# Side-chain replacements in a minibinder against Head protein

The starting design is a 90-residue minibinder that lays a strand alongside a strand of its target, Head protein, and rests a helix against the neighbouring loops.

Target sequence: MAKKLKVVIVTPQIEKNLSWVALQGTNDIYGHKYLLTDDGKKHEIIGRATQSVEANKKKIVDLLIKGKFDYSSAELV

Starting design: GLIFDLEEIRESFVEDLDELRDEVPERDREEARRLFEGVLEEVRNNPSIFNASPIVPRRINLPSARIYAVFRAVGGRVYLKRLFAIRPEN

Computed backbone of the complex, before any changes:
């Protein structure tokens, strides 16, 4: 059963058509290709930033997705 | 002058590269380290790049991903702040 994670911050990169999505609630972030949102859409994960010590303690991961992302939660799939 | 603790910076790169193991497979890690050494030498020899901003990204191109190494100048010292990796669009 996939865990629904909280979207903490979304930083749109309009010039590059990318969104930085900060998710909170897990350290199990490897081996997933998509964020699944409540509307049933899958959003491809195209990149990742390394975590600071502070972000790791709060279980926050920064993922890059293509396009706009205006959701408050997502599942890693 | 800016101070570079090269052992610290290299260690940070290795740790950060390991965090990107989904994006950078084991077979590309040695190439990533070699390319990073070239980038680090460029930054160390051209400290004026920090005149406009204390945060300076440099790109490392691998077959598996584009990696951006983000350097930060703070208190007269340069650190590797973070890496991020983006899969090729092709």
């Amino acid at each position: 059963m996939a865990k629904k994670l909280k979207v903490v911050i979304v930083t749109p990169q309009i010039e590059k058509n990318l969104s930085w999505v900060a998710l909170q609630g897990t350290n199990d972030i490897y081996g997933h290709k998509y964020l699944l949102t409540d509307d049933g859409k899958k959003h491809e994960i195209i990149g990742r930033a390394t975590q600071s010590v502070e972000a790791n303690k709060k279980k926050i991961v920064d993922l890059l997705i293509k396009g706009k992302f205006d959701y408050s939660s997502a599942e890693l799939v | 002058g800016l101070i570079f603790d090269l052992e610290e910076i290299r260690e940070s790169f290795v740790e950060d590269l390991d965090e990107l193991r989904d994006e950078v497979p084991e077979r590309d890690r040695e190439e990533a380290r070699r390319l990073f050494e070239g980038v680090l030498e460029e930054v160390r020899n051209n400290p004026s790049i920090f005149n406009a901003s204390p945060i300076v990204p440099r790109r490392i191109n691998l077959p598996s991903a584009r990696i951006y190494a983000v350097f930060r100048a703070v208190g007269g010292r340069v650190y590797l702040k973070r890496l991020f990796a983006i899969r090729p669009e092709n």

All structures and binding effects described here are predicted by computation; none was measured experimentally.

In and just beyond the binder's third strand, L83, A85 and R87 form backbone hydrogen bonds with target T50, R48 and I46, respectively. Binder F84 lies against target W20 and A49, and binder I86 against target L64. The binder's first helix, from D16 to E23, meets target Y30, G31, R48, T50 and Q51.

Each design is made from, and compared with, the working design, meaning the best one so far.

## R87F

R87F leaves computed binding about level and is not kept. In the binder's terminal loop, arginine forms a salt bridge with target E44 and hydrogen bonds to the backbone of I45 and I46. Phenylalanine only grazes target I46 and R48, so those polar contacts appear dispensable.

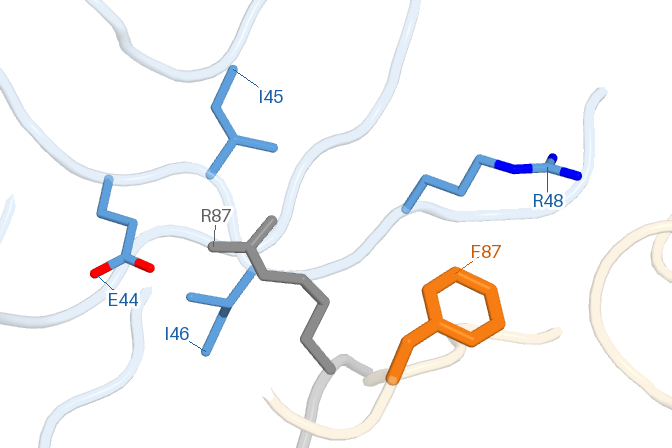
R87F, with the old side chain gray, the new one orange, and target E44, I45, I46 and R48 blue. Here and below, any dashes link polar atoms that lie close in one sampled model; the text counts only contacts that most of the models share.

## L20W

L20W gives a far poorer predicted binder and is discarded. This helix leucine nestles against target R48 and T50, whereas the tryptophan design cannot be placed reliably on the target. The indole ring is probably too bulky for the space.

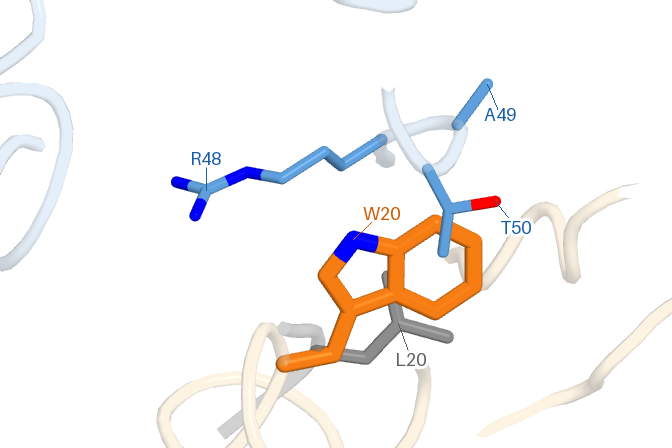
L20W overlaid on the earlier pose, beside target R48, A49 and T50.

## E19Q

E19Q is predicted to boost binding greatly and enters the working design. Both versions of this helix residue touch target T50 and hydrogen-bond with Y30 and Q51, so the contacts do not explain the gain. Possibly a neutral amide is easier than a charged carboxylate to withdraw from water.

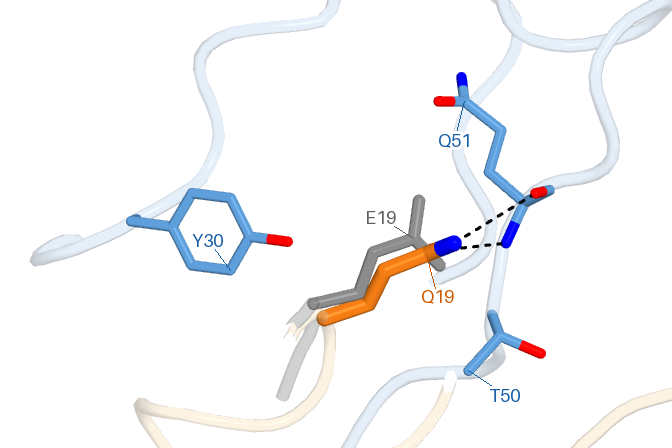
E19Q among target Y30, T50 and Q51.

## Q19M/D22E/E23Q/R82Y

With Q19M/D22E/E23Q/R82Y, computed binding goes down sharply, and the working design stands. No dependable binding arrangement emerges. Methionine cannot reproduce the side-chain hydrogen bond to target Q51, and neutral residues at binder positions 23 and 82 cannot form the earlier salt bridges with target R48 and D62. Any of the replacements could contribute.

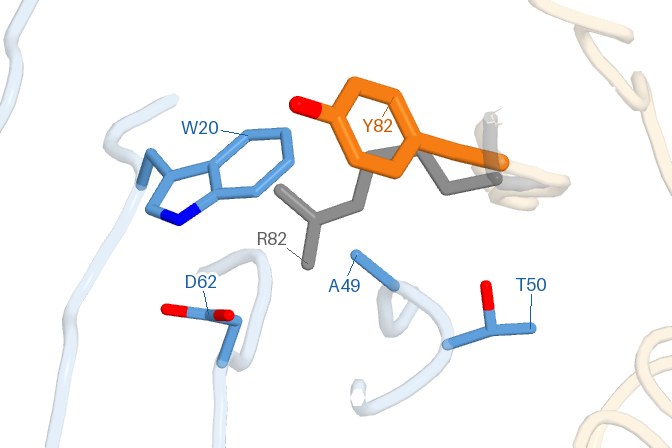
R82Y superimposed on the earlier pose, near target W20, A49, T50 and D62.

## D16K/R82L/F84V/I86P

The D16K/R82L/F84V/I86P design is a poorer predicted binder and is set aside. Binder K16 still touches target T50, but the binder shifts, gaining contacts around target I14. Its L82 and V84 make backbone bonds to target T50 and R48 in place of contacts with D62, W20 and A49, while binder P86 loses target L64. Proline often disrupts strands, although its effect is not isolated here.

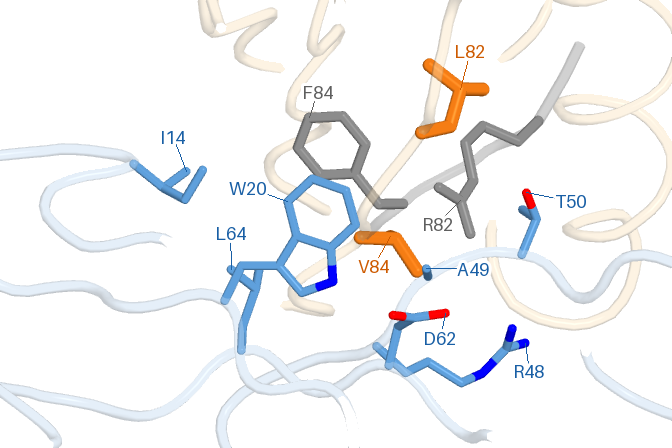
F84V and R82L with target residues including W20, R48, T50 and D62.

## D22S

D22S is predicted to diminish binding, so aspartate stays. From the helix, aspartate touches target Y30, bonds to the G31 backbone and pairs with the charge of R48. Serine keeps only the Y30 contact, and binder E23 also loses its salt bridge to target R48. Serine may be too short to support this polar network.

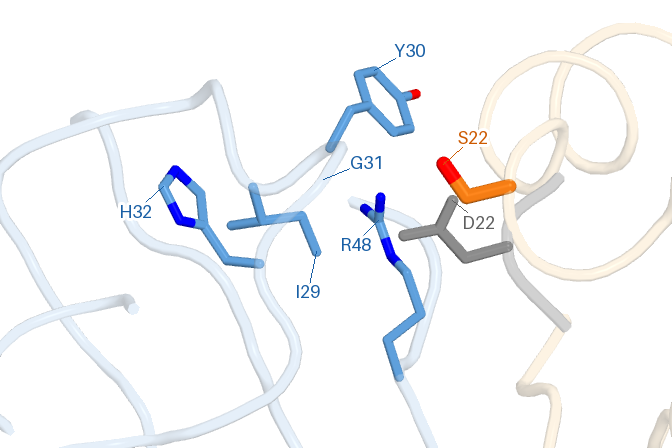
D22S beside target Y30, G31 and R48.

## F84V

F84V on its own makes a better predicted binder and joins Q19 in the working design. Valine preserves the strand's contacts with target W20 and A49. Elsewhere, binder Q19 gains a backbone hydrogen bond with target R48 and binder Y68 reaches target E15, while binder D22 and E23 lose their salt bridges to R48. A compact, strand-favoring residue may let the binder settle more comfortably.

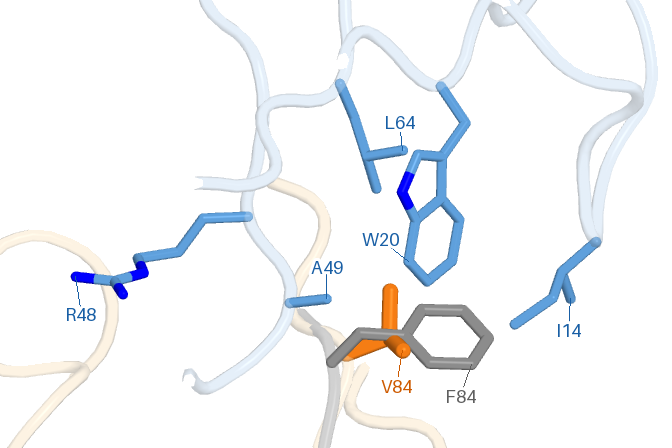
F84V facing target W20 and A49, with I14, R48 and L64 nearby.

## L20E/R21F/D22Y/V84Y

Computed binding goes down steeply with L20E/R21F/D22Y/V84Y, which is not adopted. Its position on the target is uncertain. The set puts a charge where binder L20 lay against target R48 and T50, and aromatic rings where the binder met target Y30 and W20. Crowding and charge burial are plausible causes, but cannot be separated.

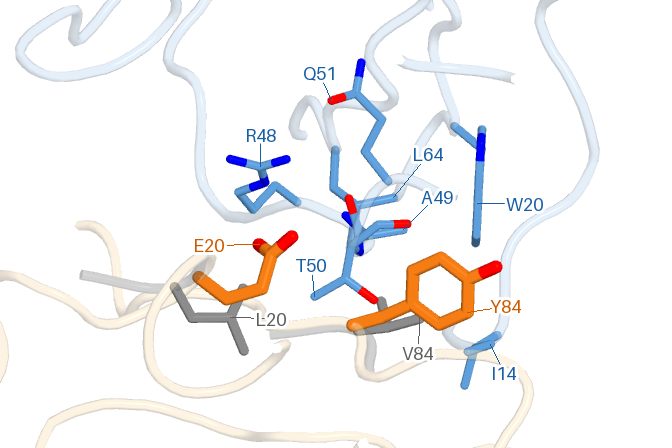
V84Y and L20E laid over the earlier pose, with target W20, R48, A49 and T50.

## D22I/R66D/V84F/R87V

D22I/R66D/V84F/R87V is a much poorer predicted binder and is dropped. The model finds no convincing complex. R66D, on the second strand, turns the salt-bridge partner of target E15 into a like charge, and V84F undoes a favorable replacement. The other changes remove side chains that bonded to the target backbone at G31 and I45. Their individual costs are unknown.

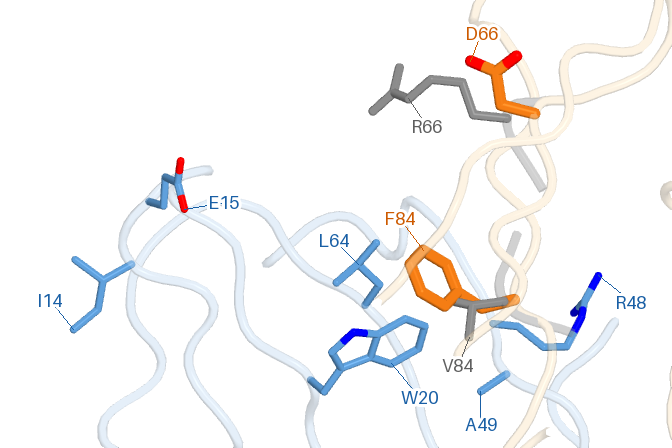
V84F and R66D with target residues including E15, W20 and A49.

## A85V

Computed binding goes down with A85V, and alanine is retained. Valine keeps the strand's backbone bond to target R48 and also presses against that residue, but binder D22 loses its bond to target G31. The added bulk may nudge the helix out of position.

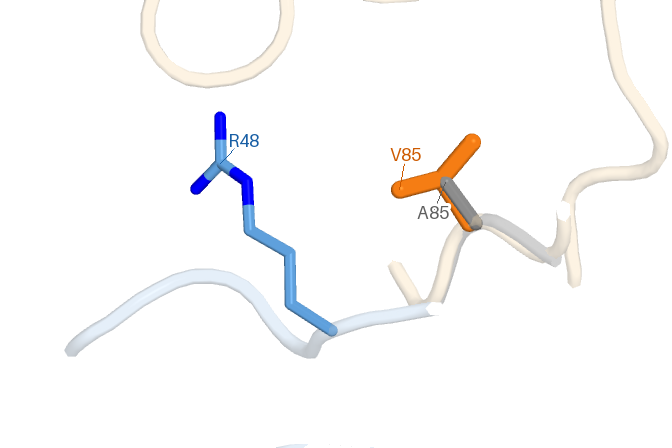
A85V next to target R48.

## D22T/L83R/V84L/E89G

D22T/L83R/V84L/E89G is predicted to diminish binding severely and goes no further. Beforehand, binder D22 meets target Y30 and G31, binder L83 and V84 meet target T50, W20 and A49, and binder E89 pairs with target K66. Without a trustworthy structure for the variant, the cause remains open.

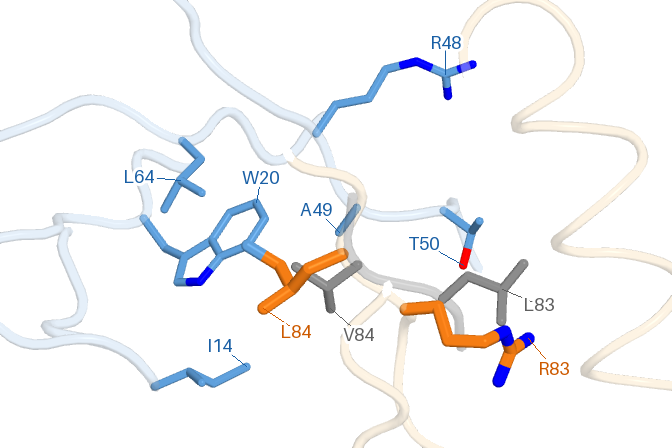
V84L and L83R near target W20, R48, A49 and T50.

## R82V

R82V makes little difference to computed binding, so the working design keeps arginine. This strand position exchanges a salt bridge with target D62 and contact with W20 for packing against A49 and T50. Either the exchange is even or the salt bridge contributes little.

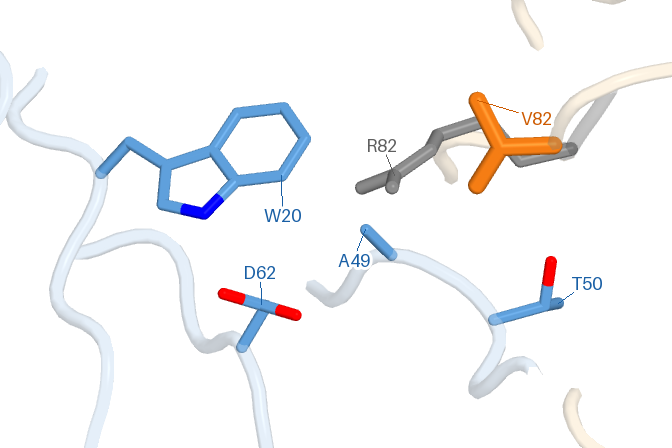
R82V amid target W20, A49, T50 and D62.

## D22N

D22N is an equivalent predicted binder and is not carried forward. Asparagine stays against target Y30 but gives up the bond to G31. Aspartate no longer pairs with target R48 in the working design, which may explain why its charge is expendable. Asparagine also preserves its size, unlike serine.

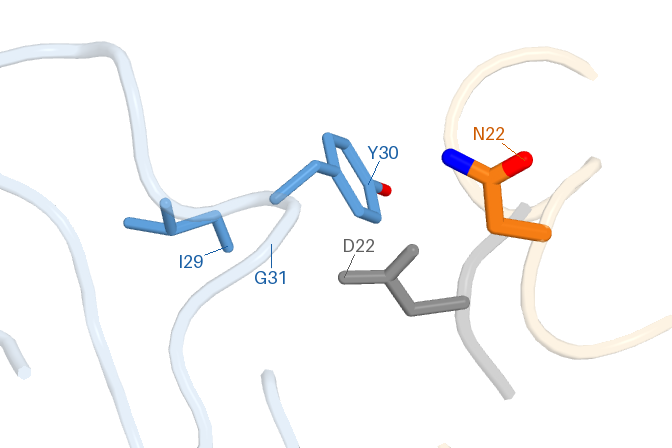
D22N alongside target I29, Y30 and G31.

## D16K/E23F/R27E/I86Q

With D16K/E23F/R27E/I86Q, computed binding goes up, and the whole set enters the working design. Binder E23 touched only target R48, whereas F23 spreads across I46, G47 and R48. Binder Q86 keeps target L64 but loses E15 and L18. Binder K16 touches target T50 without the former hydrogen bond, and position 27, in the second helix, makes no lasting contact either way. Broader aromatic packing may help, but the gain belongs to the group.

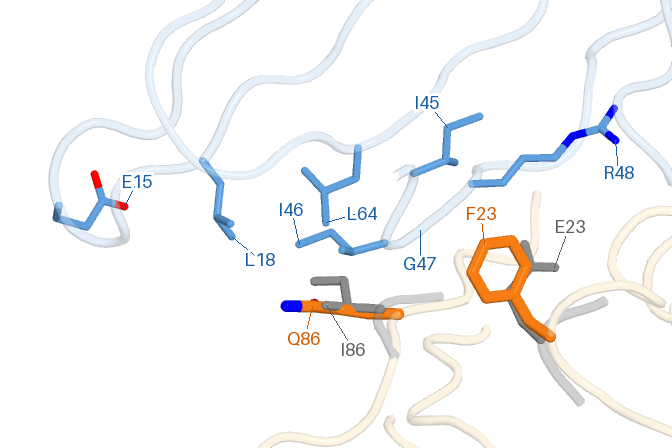
I86Q and E23F with target residues including L18, I46, G47, R48 and L64.

## Q86L

Q86L yields a far poorer predicted binder, so glutamine remains. Glutamine rests against target L64, while leucine only brushes I46, G47 and L64. Binder R87 also loses its salt bridge to target E44, though R87F lost that without penalty. The fit of the side chain therefore seems to matter more here than its hydrophobicity.

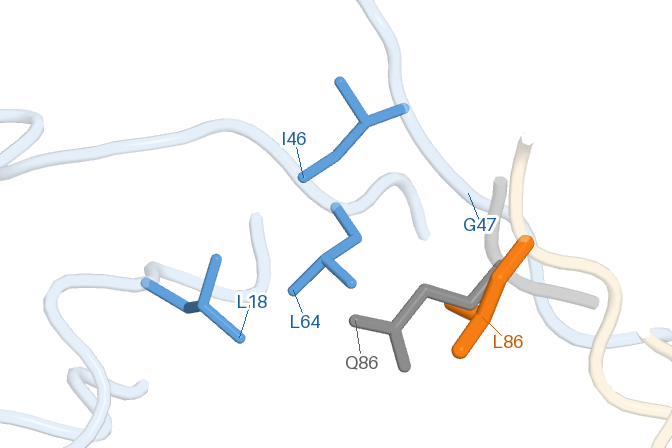
Q86L near target L18, I46, G47 and L64.

## V84D

Computed binding holds roughly steady with V84D, and valine is kept. Aspartate touches target W20 but not A49. The helix contacts rearrange, with binder D22 regaining its salt bridge to target R48 as binder R21 loses one to target D28. Small size may count for more than nonpolar character at this strand position.

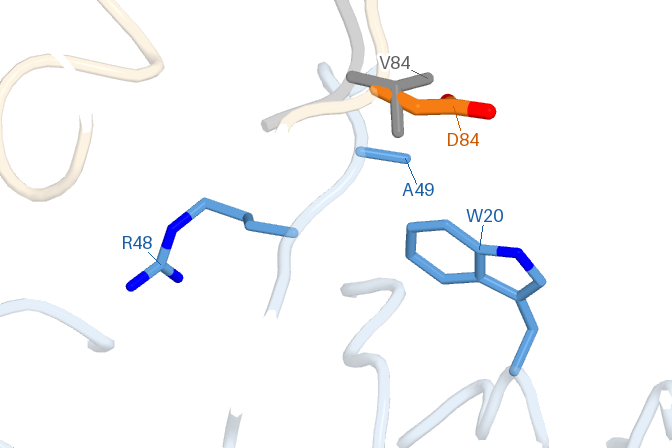
V84D beside target W20, R48 and A49.

## F23A

F23A is predicted to diminish binding greatly and is rejected. Alanine loses the ring's packing over target I46, G47 and R48, and binder D22 loses its bond to the backbone of target Y30. This suggests that the ring is an important anchor for the helix.

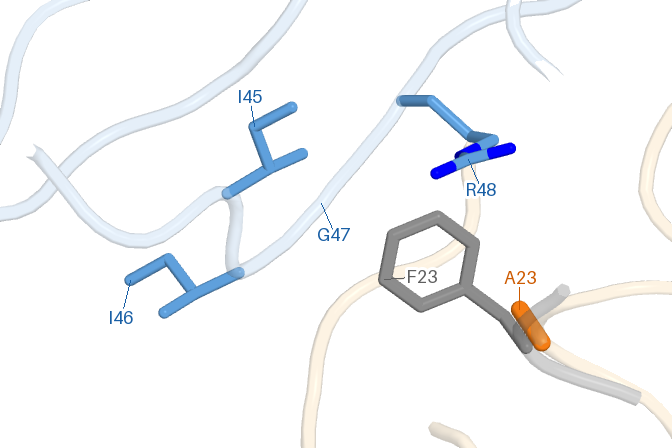
F23A opposite target I45, I46, G47 and R48.

## The final design

The best design overall carries D16K/E19Q/E23F/R27E/F84V/I86Q. It is a far better predicted binder than the start, and its interface is modelled with confidence.

Final sequence: GLIFDLEEIRESFVEKLDQLRDFVPEEDREEARRLFEGVLEEVRNNPSIFNASPIVPRRINLPSARIYAVFRAVGGRVYLKRLVAQRPEN

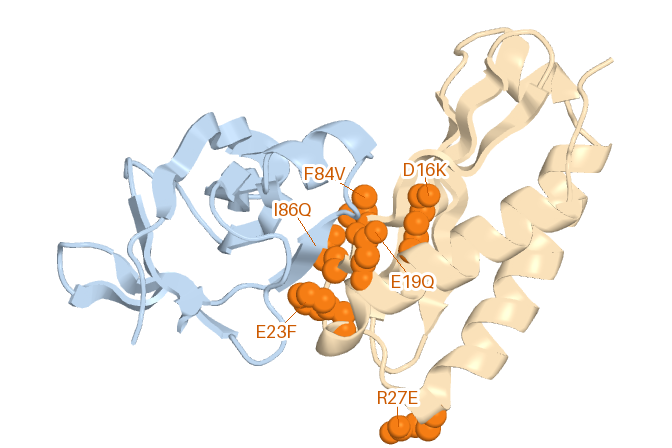
The final complex, with the target pale blue, the binder pale orange and side chains that differ from the start as orange spheres.

## What this target wants from a binder

The predictions favor backbone pairing from binder positions 83, 85 and 87 to target T50, R48 and I46. Along this stretch they prefer a compact residue at 84, facing target W20, alanine over valine at 85, and glutamine over leucine at 86. On the binder's helix they favor neutral glutamine at 19, leucine at 20, aspartate or asparagine at 22 beside target Y30, and phenylalanine at 23 across target I46 to R48.

Salt bridges from binder positions 82 and 87 appear optional. The changes to avoid, according to the predictions, are added bulk at 20, 84 or 85, a negative charge at 19, leucine at 86, and shortened side chains at 22 or 23.